# Minibinder designs against holo-[acyl-carrier-protein] synthase

The target is holo-[acyl-carrier-protein] synthase from Lactobacillales.

Target sequence: MIIGHGIDLQEIAPIKATYQKNPRFAAKVLTAKELELFSSLKGKKQIEFLAGRWSAKEAFSKALGTGIGPVTFQDMEILRDKRGAPYVSKSPVPAKIWLSISHSGNFVQASVILEEDNESKSS

Starting binder sequence: GLRAAMRVFEPKLNQLGREILILSRARAALPPSRELDEIEAEYGRIKIQFVGAQAEEEVTDQLRRDLANLQRRHGALRRRFDAFRARQ

The predicted pose of the binder on its target:
Amino acid sequence: MIIGHGIDLQEIAPIKATYQKNPRFAAKVLTAKELELFSSLKGKKQIEFLAGRWSAKEAFSKALGTGIGPVTFQDMEILRDKRGAPYVSKSPVPAKIWLSISHSGNFVQASVILEEDNESKSS
Amino acid sequence: GLRAAMRVFEPKLNQLGREILILSRARAALPPSRELDEIEAEYGRIKIQFVGAQAEEEVTDQLRRDLANLQRRHGALRRRFDAFRARQ
């Protein structure tokens, strides 16, 4: 059963400007393992990664119905699998999390679907 | 001081985010609203600026004014939507 859905559309430029003004911004948004991935990237791809993770965590908070305040940026971690696709490696909830992140032009978009992870219960 | 300003600002920001989300979730049952789209976008900008300000431990007067203005815009929109729903 789907128990939550959230989407987020994020301009890249404000993320870039804030990071350029204060690089510690990335550490507020990213977990330690995400920072390792971030540091391995350069230029446009690096900023797109940061904006993508910001957008994904916003979409997740919307899916929960709480906004990101009660769920901090550090409570969700999004790494890459062997195919390079994003997957949630750490989450504050016991739900199945379906995540998509894409970018086009000056924007990043994320979509999160929360599914009840209780399929063994029958009607 | 500055840390006290952050402690006052953050709860207001978080509460506004929750209230905006309530309207966003009710969107299908409300009239289409460009103002709601603009409120959501501005909230996102303010939140980015606040997280940046946390990294510097500083909340500017402009950021405080931006939050106050957004609170007023949200309140006006919410009252219009409440009036719409009361006629149902």

All structures and binding outcomes described here are computed predictions, and none was measured experimentally.

## 1. R18->K and I48->L

The starting binder is the first baseline. Its R18, in helix 1, grazes target T66, while its I48, in helix 2, packs against target P14, I15, T18, F25 and W54. With lysine and leucine in their places, predicted binding is essentially unchanged. Both new residues keep the old contacts, although binder V51 loses target K28. Leucine matches isoleucine in size and hydrophobicity, which probably suits this largely nonpolar patch.

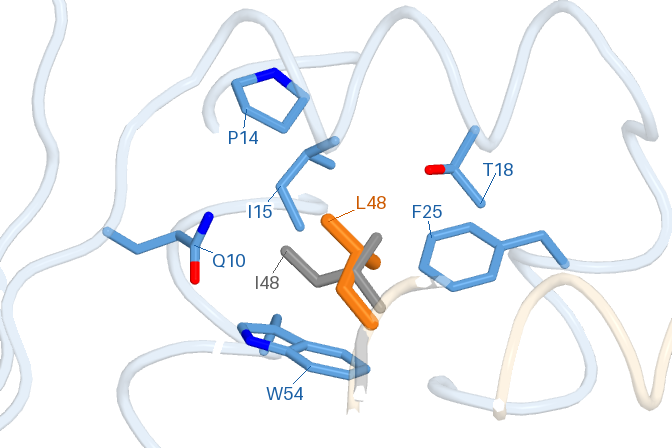
I48->L beside target P14, I15, T18, F25 and W54, with the old side chain gray, the new one orange and target residues blue. Each close-up shows one of several predicted models, with close polar atoms joined by dashes; the text follows the consensus of the predictions, so the two can differ.

## 2. R18->K and I48->A

The same mutation near target T66 is paired with alanine in place of I48, which spans the patch around target F25 and W54. The calculation disfavors this design. A48 reaches only W54, and a new contact between binder Y43 and target I68 does not compensate. Since K18 was tolerated in design 1, the lost packing at position 48 is the likely cause.

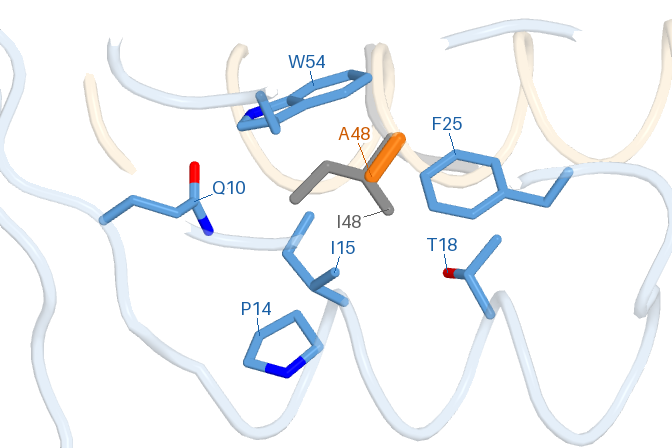
I48->A with target P14, I15, T18, F25 and W54.

## 3. R85->A

Binder R85 lies in helix 3 and has no persistent contact with the target. Replacing it leaves predicted binding about the same. Alanine makes no contact either, consistent with a position outside the interface.

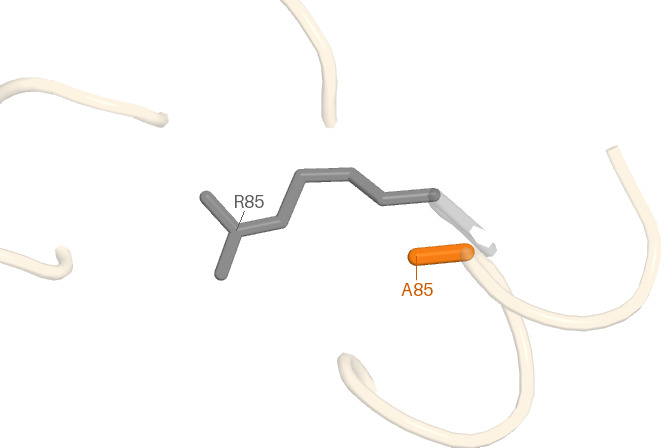
R85->A, with no target residue near enough to be drawn.

## 4. L21->I and E56->R

Binder L21, in helix 1, rests on target K62 and G65, and the loop residue E56 lies against target N22. The pair of mutations is neutral in the calculation. I21 retains K62 but not G65, and R56 still meets N22. Tolerance of a charge reversal suggests that this contact with an uncharged asparagine depends little on charge.

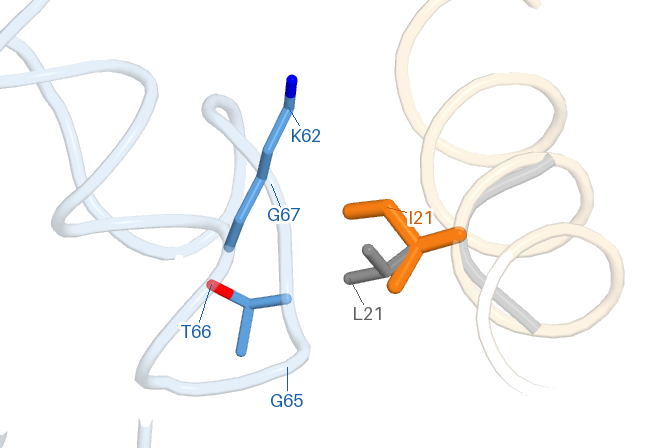
L21->I near target K62, G65, T66 and G67.

## 5. R25->N

From helix 1, binder R25 donates hydrogen bonds to the backbone of target K62 and A63. Asparagine produces no appreciable change in predicted binding. The shorter side chain has no steady target contact, so those hydrogen bonds appear dispensable in this baseline.

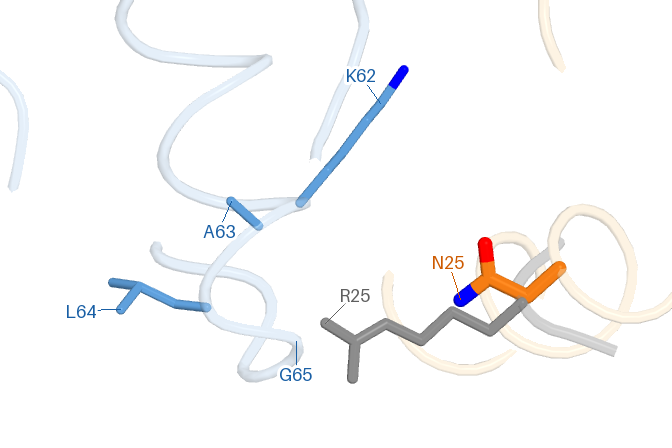
R25->N alongside target K62, A63, L64 and G65.

## 6. N14->T and V51->M

Binder N14, in helix 1, only brushes target G69, whereas V51, in helix 2, sits against target F25, K28 and W54. Together the mutations give a predicted loss. T14 packs on target P70, and M51 keeps valine's partners while extending to target F73. Methionine may be too long for this aromatic site despite the added contact, but its effect cannot be separated from that of T14.

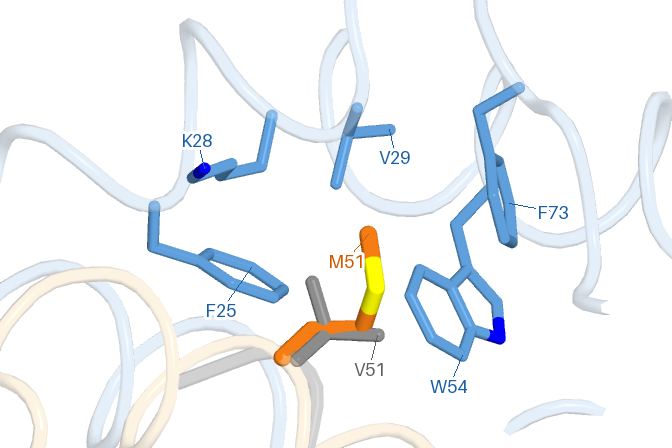
V51->M among target F25, K28, V29, W54 and F73.

## 7. I48->T

This design changes only binder I48, which covers target P14, I15, T18, F25 and W54. It is predicted to bind more weakly. Threonine retains just T18 and W54, and binder V51 loses target K28. Although branched like isoleucine, threonine is smaller and bears a hydroxyl group, so it probably fills the nonpolar patch poorly.

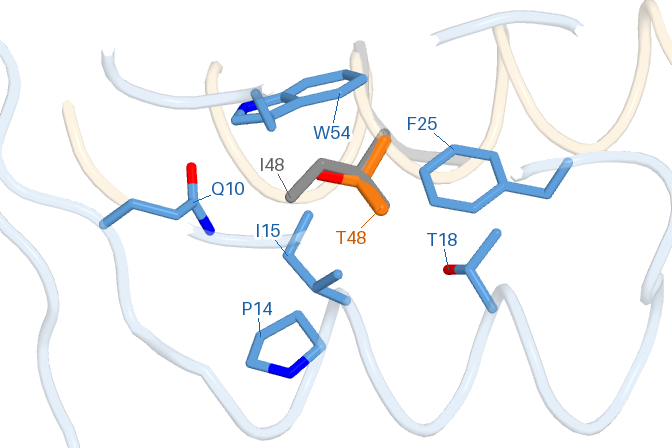
I48->T facing target P14, I15, T18, F25 and W54.

## 8. N14->D and S24->R

Both binder positions are in helix 1, where N14 lightly touches target G69 and S24 has no stable partner on the target. Predicted binding is improved, and this design becomes the baseline. Neither D14 nor R24 makes a steady target contact, though binder A55 now packs on target K28. The contacts offer little explanation for the gain, and neither mutation can be credited alone.

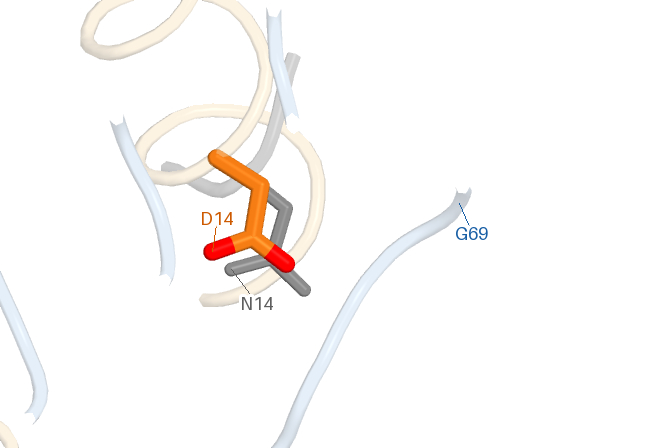
N14->D next to target G69.

## 9. Q54->E

Binder Q54, in helix 2, makes glancing contact with target K28. With glutamate here, predicted binding stays level. E54 remains at the margin of K28, and binder K47 loses a contact with target F73. Opposite charges could pair at this site, but no salt bridge appears in the model.

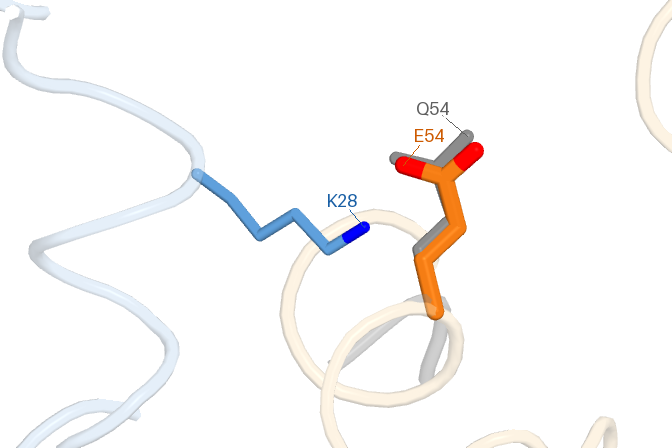
Q54->E next to target K28.

## 10. R25->L and V51->E

In the baseline, binder R25 hydrogen-bonds to the backbone of target H5 and K62, and V51 packs on target F25, K28 and W54. The result is a large predicted loss. No reliable binding pose emerges, so new contacts cannot be assigned. Burying a carboxylate against aromatic rings is plausibly costly, although L25, which has no side-chain hydrogen-bond donor, may also contribute.

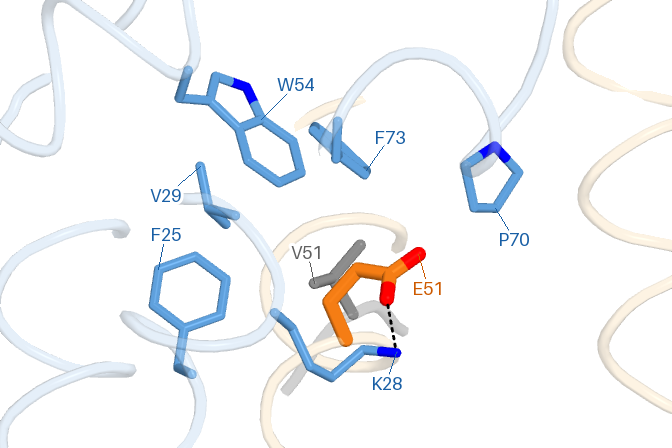
V51->E with target F25, K28, V29, W54, P70 and F73.

## 11. G44->R and I48->W

Binder G44 has no lasting target contact and lies one helical turn from I48, which occupies the patch around target F25 and W54. The calculation strongly disfavors the combination. The binder can no longer be placed on the target with confidence. Both mutations add considerable bulk to the same face of helix 2, and either could prevent it from seating.

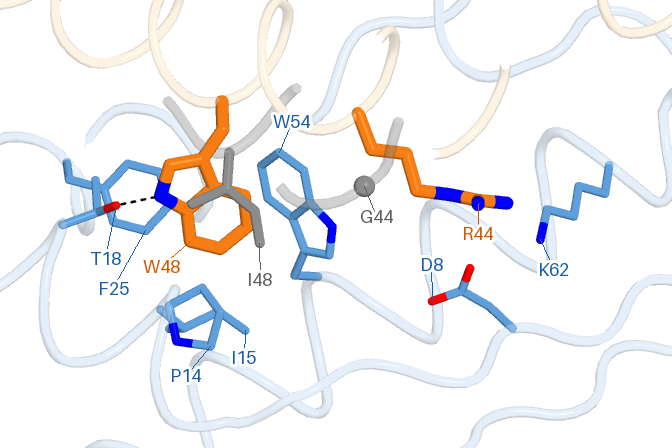
I48->W and G44->R near target D8, P14, I15, T18, F25, W54 and K62.

## 12. A55->L

At the end of helix 2, binder A55 contacts target R24 and K28. Leucine is predicted to improve binding greatly and is carried into the new baseline. L55 packs on target N22, R24, F25 and K28 and forms a backbone hydrogen bond to R24, while binder K47 loses target F73 and binder E56 loses target N22. The larger side chain probably helps by covering the F25 ring and the aliphatic parts of the basic residues.

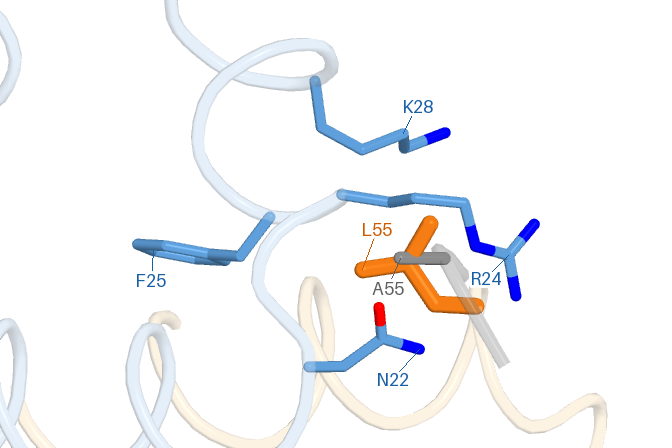
A55->L among target N22, R24, F25 and K28.

## 13. V51->L

Binder V51, nestled against target F25, K28 and W54, is enlarged by one carbon. Predicted binding is sharply reduced. L51 keeps these partners and adds target F73, and binder E56 gains target K21. As with methionine in design 6, reaching F73 accompanies a loss, suggesting that the site fits compact valine and that longer side chains disturb the seating of the helix.

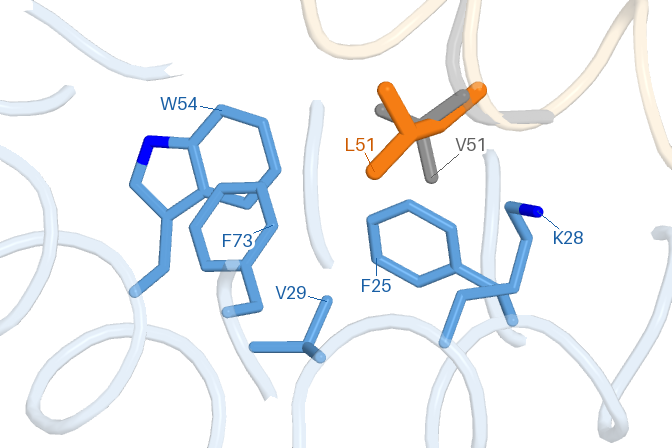
V51->L among target F25, K28, V29, W54 and F73.

## 14. R18->Y and I48->T

Binder R18 now packs on target T66, and I48 still covers target P14, I15, T18, F25 and W54. These mutations are predicted to impair binding severely. Y18 only skims target G65 and T66, while T48 misses F25 but keeps the other contacts. Threonine was already unfavorable alone in design 7 and probably explains part of the loss; the share due to tyrosine is unresolved.

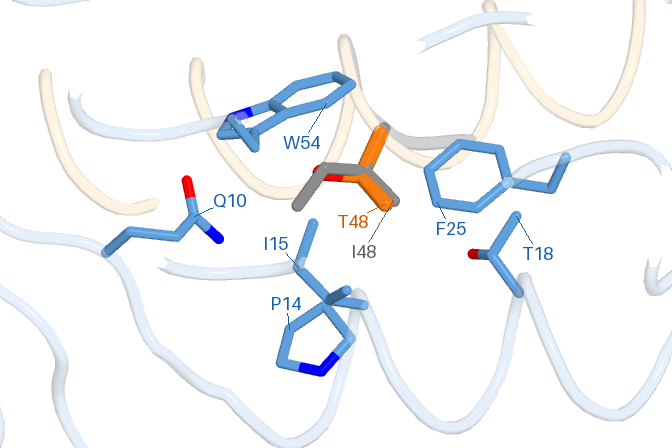
I48->T beside target P14, I15, T18, F25 and W54.

## 15. L30->Q and L55->A

Binder L30 is a loop residue with no steady target contact, whereas L55 packs on target N22, R24, F25 and K28. The design is favored by the calculation and becomes the baseline, with position 55 restored to alanine.

Q30 makes no steady target contact. A55 packs on target R24 and K28, and its backbone hydrogen bond goes to N22. Binder D14, E56 and E57 gain contacts with target G69, N22 and R24, respectively, while binder K47 loses its salt bridge to target E58 and binder Q54 loses target K28. A polar residue at position 30 may favor a slightly different fit that no longer needs L55. This is uncertain, because neither mutation is tested alone on this baseline and leucine was strongly favored in design 12.

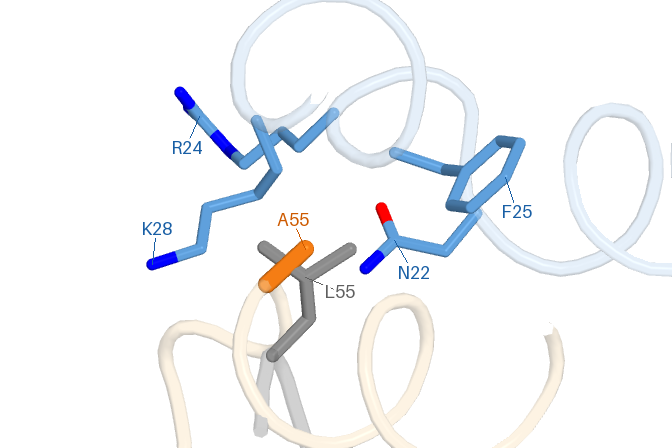
L55->A among target N22, R24, F25 and K28.

## 16. E57->P

In the loop after helix 2, binder E57 packs against target R24 and forms a salt bridge with it. Proline has little effect on predicted binding. P57 keeps the packing without the charge pair. Binder Y43 and Q54 gain target I68 and K28, respectively, and binder L21 loses target G65. The salt bridge seems to contribute little, or these shifts offset its removal.

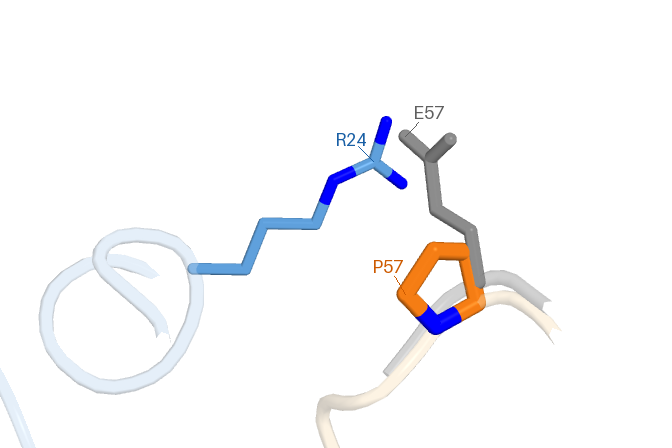
E57->P next to target R24.

## 17. D14->V and R25->L

Binder D14 rests on target G69, and R25 hydrogen-bonds to the backbone of target H5 and K62. Making both hydrophobic reduces predicted binding. V14 scarcely reaches G69, and L25 has no steady partner. Binder L21 loses target G65 and binder A55 loses its hydrogen bond to target N22, although binder K47 regains its salt bridge to target E58. Because N25 was tolerated earlier, the missing arginine hydrogen bonds may not be the cause; exposed nonpolar side chains or the loss of D14 could matter instead.

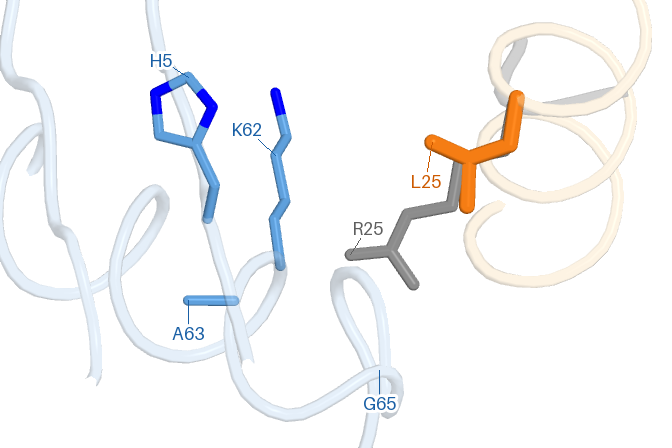
R25->L near target H5, K62, A63 and G65.

## 18. E40->D and E57->Q

Binder E40, in helix 2, forms a salt bridge with target K62 but also lies near the like-charged target D8. Binder E57 pairs with target R24. The calculation shows neither a clear gain nor a clear loss. D40 has no steady target contact, while Q57 packs on and hydrogen-bonds to target R24. Binder Q54 gains target K28, and binder L21 loses target G65. Shortening residue 40 removes an attraction and a repulsion, which may roughly cancel.

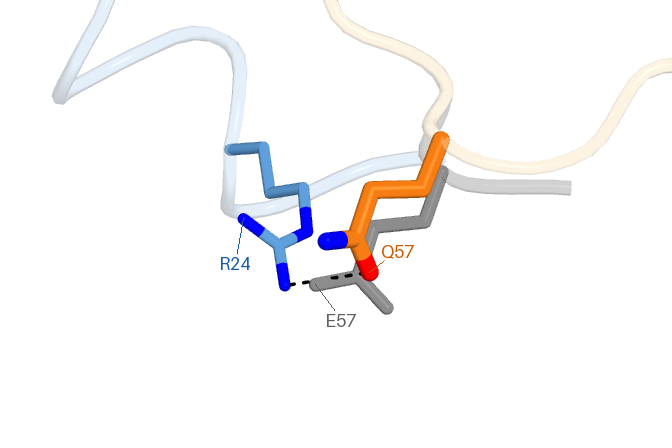
E57->Q next to target R24.

## 19. R25->K

Lysine replaces binder R25, the hydrogen-bond donor to the backbone of target H5 and K62. Predicted binding is comparable to the baseline. K25 keeps the bond to K62 but not to H5, in line with the earlier tolerance of another polar residue here.

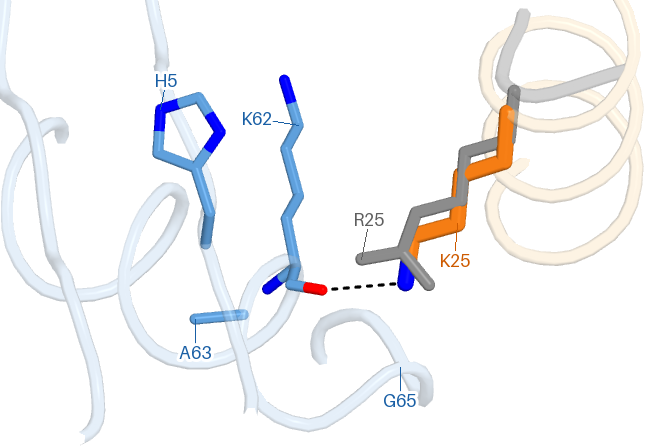
R25->K near target H5, K62, A63 and G65.

## Final design and interface preferences

The best design overall is design 15, which carries N14->D, S24->R and L30->Q. It is predicted to bind much more tightly than the starting binder, with a confidently modelled interface.

Final binder sequence: GLRAAMRVFEPKLDQLGREILILRRARAAQPPSRELDEIEAEYGRIKIQFVGAQAEEEVTDQLRRDLANLQRRHGALRRRFDAFRARQ

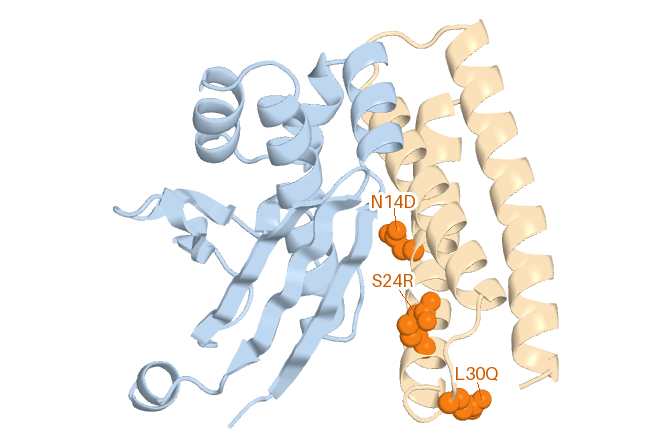
The final complex, with the target pale blue, the binder pale orange and side chains that differ from the start shown as orange spheres.

The predictions favor a closely fitted hydrophobic face on binder helix 2. Position 48 needs a medium aliphatic side chain, isoleucine or leucine, against target P14, I15, T18, F25 and W54. Position 51 does best as valine against target F25, K28 and W54. Position 55, beside target R24 and K28, benefits from leucine in one background, but alanine serves in the best design, which carries Q30. Binder K47 adds packing on target W54 and I68, and L21 on target K62 and G65.

The polar rim is more permissive. Position 25 accepts arginine, lysine or asparagine, and the salt bridges from binder E40 and E57 can be given up with little predicted cost. Those from binder R45 to target E11 and from binder D66 to target K21 are untested. Binder D14, R24 and Q30 are worth retaining, although their individual roles are unresolved.

The calculations argue against small or polar residues at position 48 and longer or charged residues at position 51. They also disfavor added bulk at 44 and 48 together, and hydrophobic residues at 14 and 25 together. Against this target, a good fit at positions 48 and 51 appears to matter more than additional contacts.